Editing an antibody Fv against the RecR Toprim domain

The target is the Toprim domain of recombination protein RecR from Synechocystis sp.

Target sequence: SVICVVSDPRDVIALEKTREFRGKYHVLGGVISPMDGIGPEQLTIQPLLHRVSQPEIKEVILAISPSVEGETTTLYLGKLLQPFTKVTRIAFGLP

Starting heavy (HC) and light (LC) chains, each numbered sequentially: VH: QVQLQESGPGLVKPSQTLSLTCSFSGFSFSSGGTIYGWIRQPSGKGLEWLAYINYDDGKYYNPSLKSRLTISKDTSKNQVSLKITSVTAADTAVYFCARLNYKGLEYWGQGTLVTVSS VL: DIQMTQSTSSLSASVGDRVTITCRASQRIDSSLAWYQQKPGKAVKLLIYYASSLYSGVPSRFSGSGSGTDYTLTISSLQQEDFATYFCQQLLGIQHTFGQGTKLEIK

Nothing here is measured: all structures and effects on binding are computed predictions.

Step 1. What does HC G33->I + I35->L do in CDR-H1, where G33 grazes target S53 and F84, and I35 rests on target P83 and F84? Prediction: The pair is neutral, so the start remains the working design. I33 meets S53 and L35 keeps both partners, but lost LC packing may offset the gain.

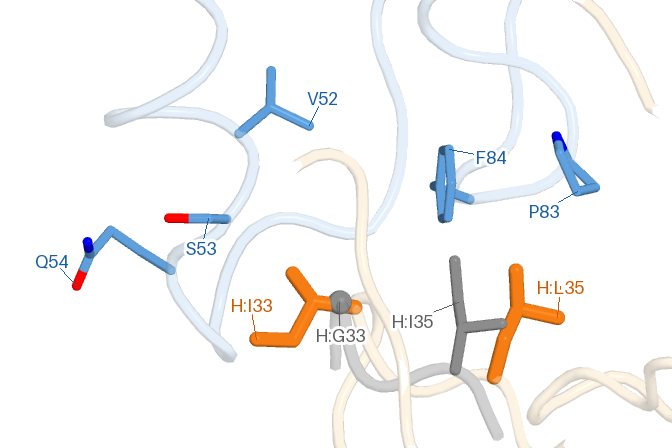
HC G33->I + I35->L near target S53, P83 and F84, with old side chains gray, new ones orange and target residues blue. Only one of the repeated predictions is pictured each time, with dashes for its possible hydrogen bonds; a bond that most other predictions lack is treated as absent in the text.

Step 2. HC Y102 in CDR-H3 contacts target L49, H50 and S53, hydrogen-bonding to H50, while LC D30 in CDR-L1 touches target P40. What follows from HC G33->M + HC Y102->W + LC D30->E? Prediction: The modelled interaction gets stronger, and this becomes the working design. M33 reaches target F84 and T85, W102 adds F84 and hydrogen-bonds to S53, and E30 adds packing and a backbone hydrogen bond to target Y76. Larger side chains probably fill the interface better, though none earns the credit alone.

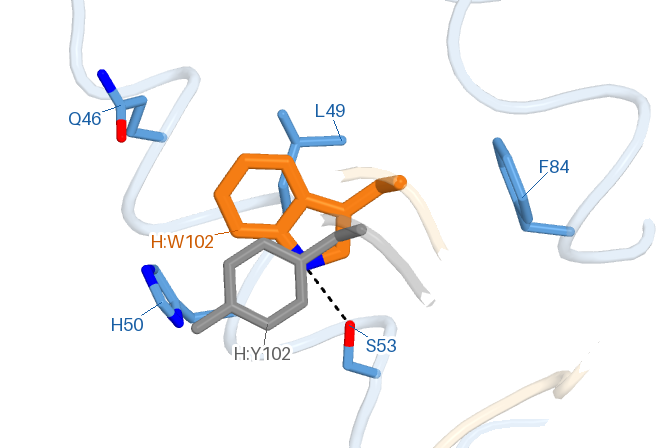
HC Y102->W among target L49, H50, S53 and F84.

Step 3. How does HC Y55->E + HC K103->L + LC E30->F fare? Y55 in CDR-H2 has no steady partner, K103 brushes target H50, and E30 holds target P40 and Y76. Prediction: Binding diminishes sharply, and the edits are dropped. No reliable pose emerges to explain why.

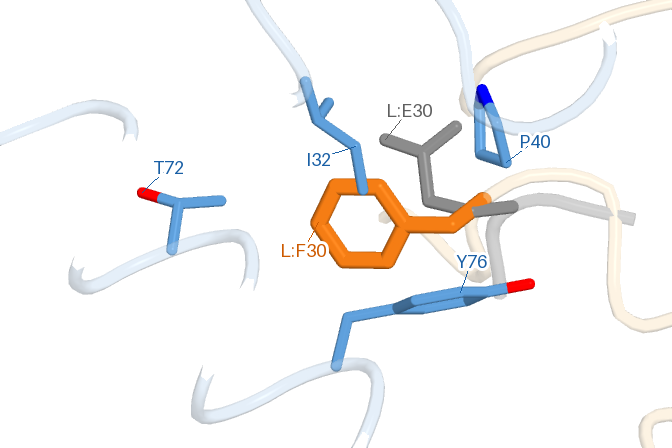
LC E30->F near target P40 and Y76.

Step 4. What about HC S30->M + W102->N, where S30 skims target P55 and W102 lies against target L49, H50 and F84? Prediction: The pair is strongly deleterious and is discarded. The pose is uncertain, but small, polar asparagine plausibly cannot replace the indole's broad surface.

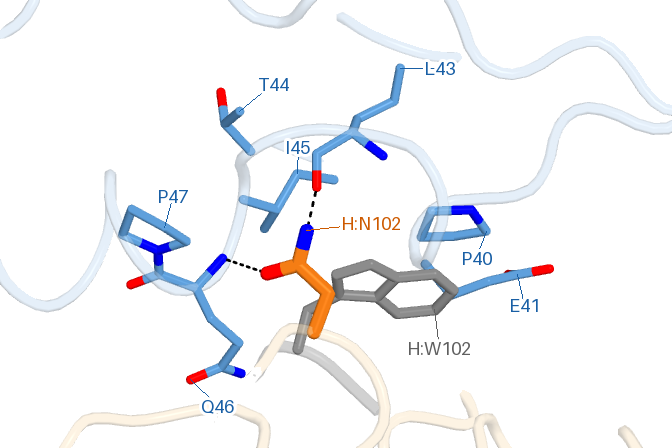
HC W102->N near target T44, I45 and Q46, with the old binder overlaid on the new pose.

Step 5. HC N101 in CDR-H3 grazes target F84, and LC E30 engages target P40 and Y76. What comes of HC N101->I + LC E30->I? Prediction: The effect is neutral, and the working design stands. I101 still only grazes F84, while I30 adds target L80 but loses the hydrogen bond to Y76, perhaps an even trade.

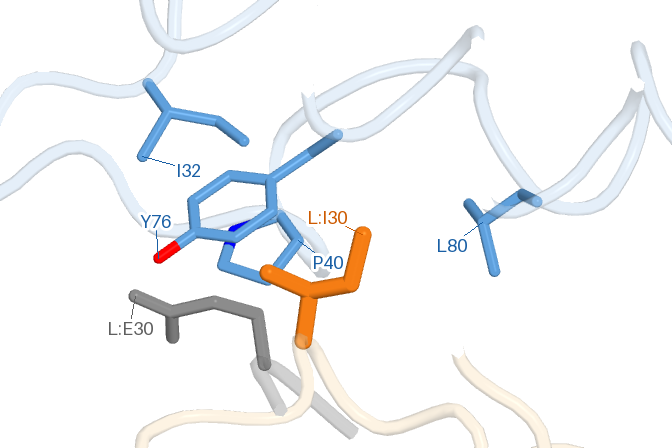
LC E30->I beside target P40, Y76 and L80.

Step 6. What happens with HC G32->Q + W102->H, given that G32 skims target V52 and P55, and W102 covers target L49, H50 and F84? Prediction: The modelled interaction gets much weaker, so neither edit stays. The pose shifts, Q32 hydrogen-bonds to target K58, and H102 rests only on target S53. The smaller ring probably anchors the loop poorly.

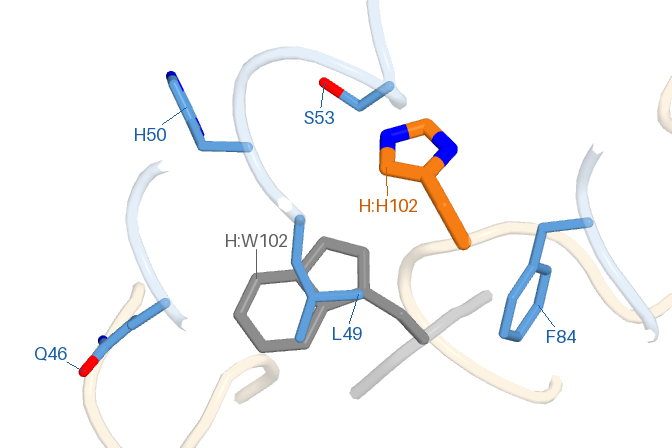
HC W102->H near target L49, H50, S53 and F84.

Step 7. LC S32 in CDR-L1 lightly touches target L80. What if it changes alongside those same HC positions, in HC G32->T + HC W102->L + LC S32->F? Prediction: The set is highly deleterious and is rejected. Without a dependable pose, lost aromatic packing and crowding at LC 32 are only possibilities.

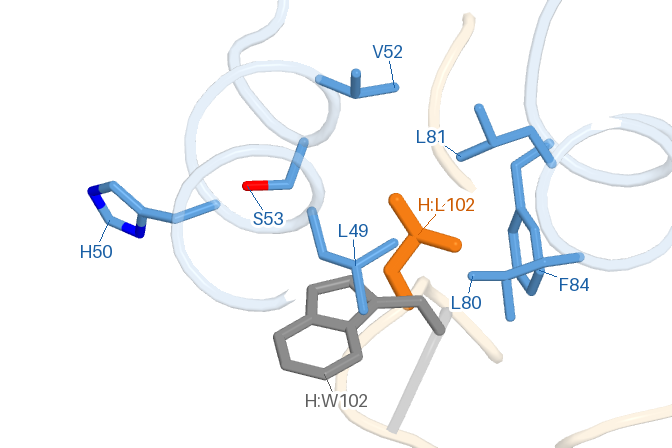
HC W102->L among target L49, H50 and F84.

Step 8. Where does HC S30->Y + M33->V + L100->F lead? S30 brushes target P55, M33 contacts target F84 and T85, and L100 in CDR-H3 also meets F84. Prediction: Binding is about unchanged, and the working design stays. V33 touches target S53, while neither new ring finds a steady partner. The contacts do not explain why losing F84 packing costs so little.

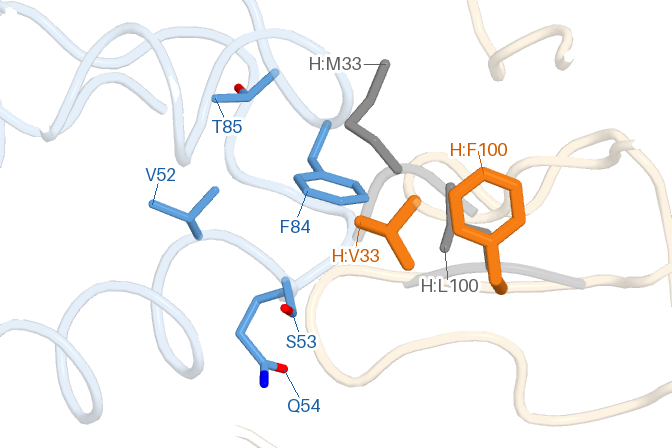
HC M33->V + L100->F near target S53, F84 and T85.

Step 9. Does HC N101->L + LC S32->I matter, when the old residues merely graze target F84 and L80, respectively? Prediction: It greatly diminishes binding and is set aside. No trustworthy pose results. Since HC 101 tolerates isoleucine in step 5, bulk at LC 32 is the likelier cause.

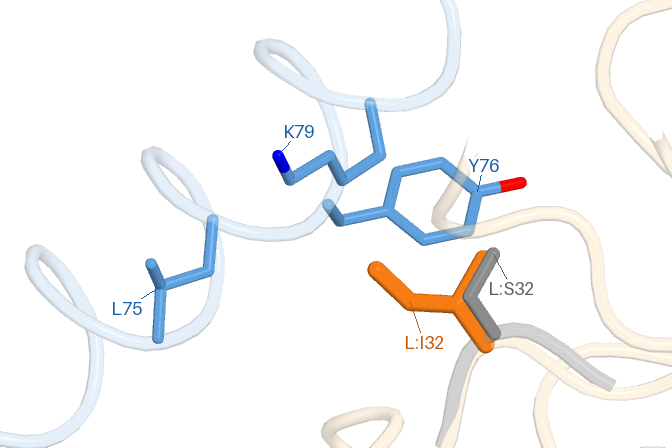
LC S32->I near target Y76 and K79, with the old binder overlaid on the new pose.

Step 10. HC M33 contacts target F84 and T85, LC Y50 in CDR-L2 touches target Q46 and hydrogen-bonds to Y76, and LC L92 in CDR-L3 meets target Y76 and K79. What of HC M33->I + LC Y50->A + LC L92->Y? Prediction: The modelled interaction is far weaker, and the edits are dropped. The pose is unresolved, but I33 is tolerated in step 1, so suspicion falls on the LC edits.

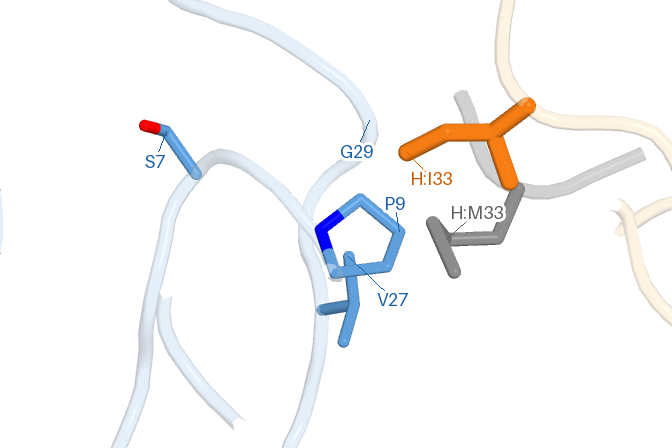
HC M33->I near target P9 and V27, with the old binder overlaid on the new pose.

Step 11. How does HC W102->M + LC G93->V turn out, where W102 hydrogen-bonds to target S53 and G93 bonds backbone to backbone with target K79? Prediction: It is strongly deleterious and is not kept. M102 nestles against target L49, V52, L81 and F84, but both hydrogen bonds vanish. Greasy contact apparently cannot make up for them.

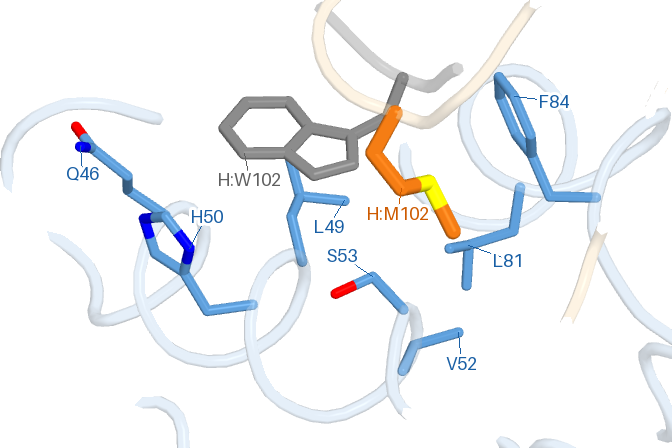
HC W102->M among target L49, V52, L81 and F84.

Step 12. What does HC G32->R + HC I35->L + LC I94->S bring? G32 skims target V52 and P55, I35 rests on target P83 and F84, and I94 brushes target Q82. Prediction: The trio boosts binding and is carried forward. R32 lies against target K58 despite their like charges, L35 keeps its partners, and S94 grazes P83. A new backbone hydrogen bond between HC M33 and target F84 may contribute.

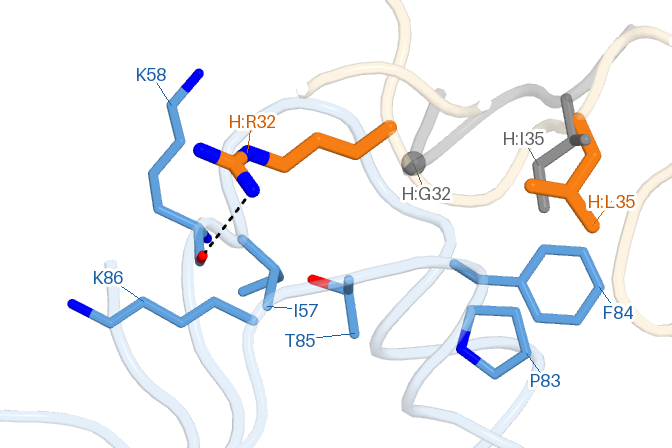
HC G32->R + I35->L near target K58, P83 and F84, with the old binder overlaid on the new pose.

Step 13. What about HC S31->T + N101->T, where S31 has no steady partner and N101 grazes target F84? Prediction: The pair is slightly beneficial and joins the working design. Contacts are unchanged and do not explain the gain.

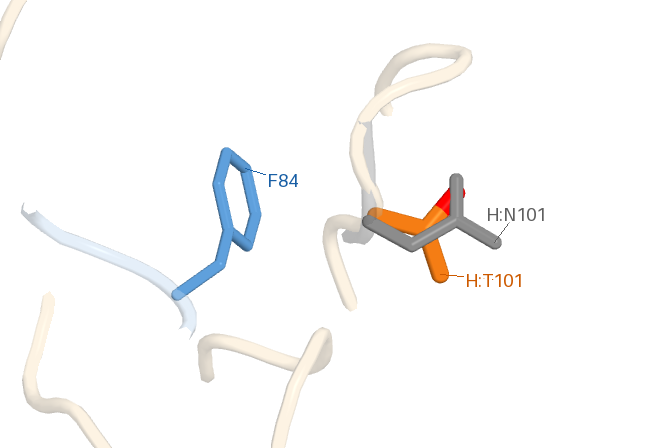
HC N101->T beside target F84.

Step 14. HC L100 leans on target F84, and LC S32 brushes target L80. What follows from HC L100->I + LC S32->A? Prediction: The modelled interaction gets stronger, and both edits are kept. I100 retains F84, while A32 lightly touches target Y76 and L80. A subtly better nonpolar fit at either site could be responsible.

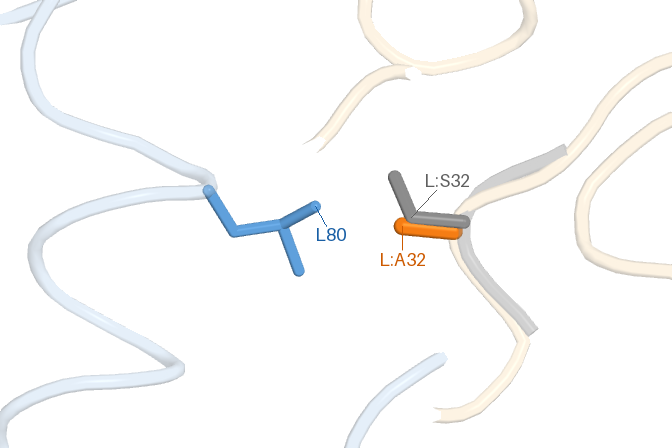
LC S32->A beside target L80.

Step 15. How does HC T34->V + D56->R fare, with T34 grazing target F84 and D56 in CDR-H2 lacking a steady partner? Prediction: It is neutral and is not adopted. V34 still grazes F84 and R56 reaches target K86, but HC M33 loses its backbone bond and HC Y55 its packing on target F84 and T85, perhaps cancelling the gain.

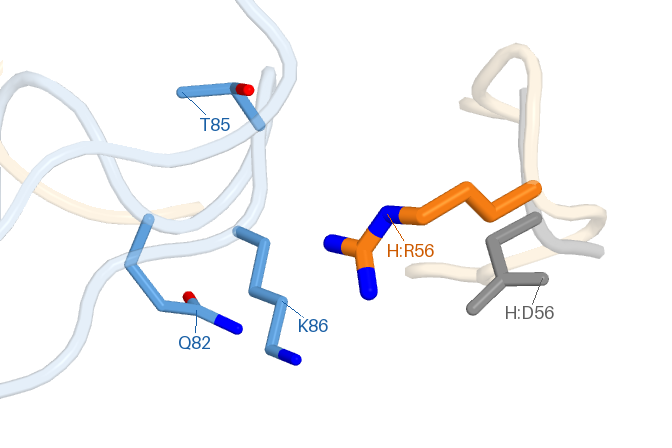
HC D56->R near target T85 and K86.

Step 16. And HC T34->V + D56->R + G58->N, which also changes a CDR-H2 glycine with no steady contact? Prediction: Binding is again about level, leaving the working design in place. The same trade recurs, and N58 finds no lasting partner.

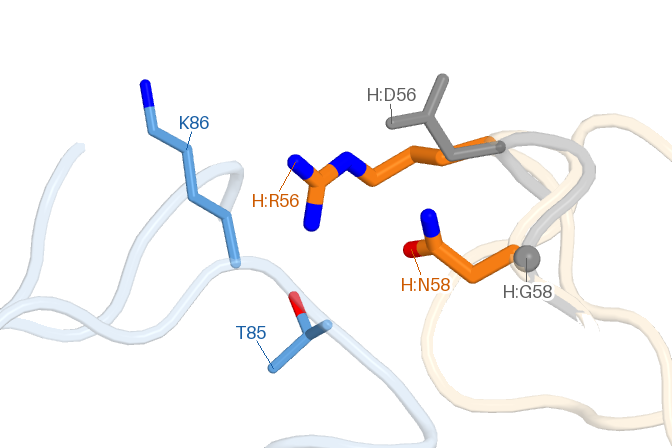
HC D56->R + G58->N near target T85 and K86.

Step 17. What does HC R32->H + W102->Y do, where R32 adjoins target K58 and W102 now engages target Q46, L49, H50 and S53? Prediction: The pair is neutral and is not retained. Y102 keeps only L49, while H32 contacts target I57 and K58 and hydrogen-bonds to the backbone of target V52 and I57. Those bonds and reduced charge repulsion may compensate for the smaller ring.

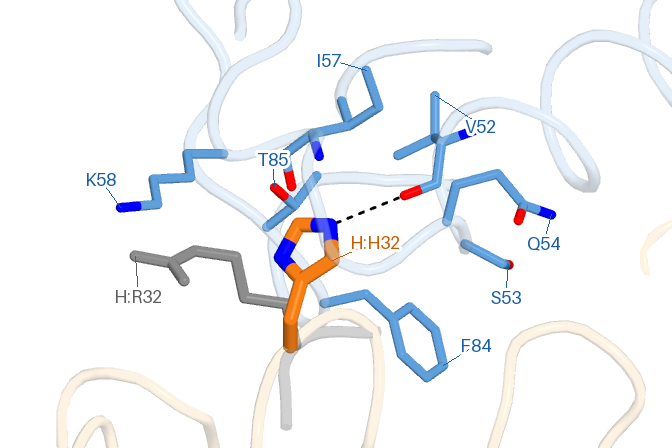
HC R32->H near target V52, I57 and K58.

The best design carries the edits of steps 2, 12, 13 and 14, and is predicted to bind far better than the start: VH: QVQLQESGPGLVKPSQTLSLTCSFSGFSFSTRMTLYGWIRQPSGKGLEWLAYINYDDGKYYNPSLKSRLTISKDTSKNQVSLKITSVTAADTAVYFCARITWKGLEYWGQGTLVTVSS VL: DIQMTQSTSSLSASVGDRVTITCRASQRIESALAWYQQKPGKAVKLLIYYASSLYSGVPSRFSGSGSGTDYTLTISSLQQEDFATYFCQQLLGSQHTFGQGTKLEIK

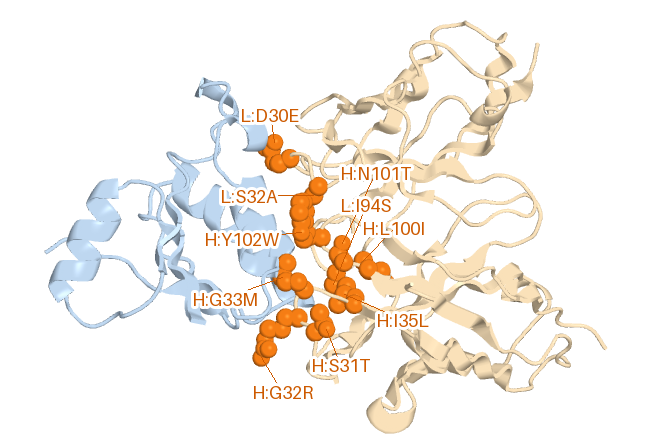
The final complex, with the target pale blue, the binder pale orange and side chains differing from the start as orange spheres.

What does this target want? The predictions favor nonpolar side chains around target P83 and F84, supplied by HC M33, L35 and I100 and flanked by HC Y55 and Y60. Against target L49, H50 and S53, they favor a large aromatic that can hydrogen-bond at HC 102: tryptophan, or tyrosine when accompanied by HC H32. LC E30, Y50 and L92 surround target Y76 with packing and hydrogen bonds, while LC 32 is best kept small and LC G93 pairs with the backbone of target K79.

The predictions argue against asparagine, histidine, leucine or methionine at HC 102, bulk at LC 32, and disturbing LC Y50, L92 or G93. Each warning comes from combined edits, so the blame on any single position remains an inference.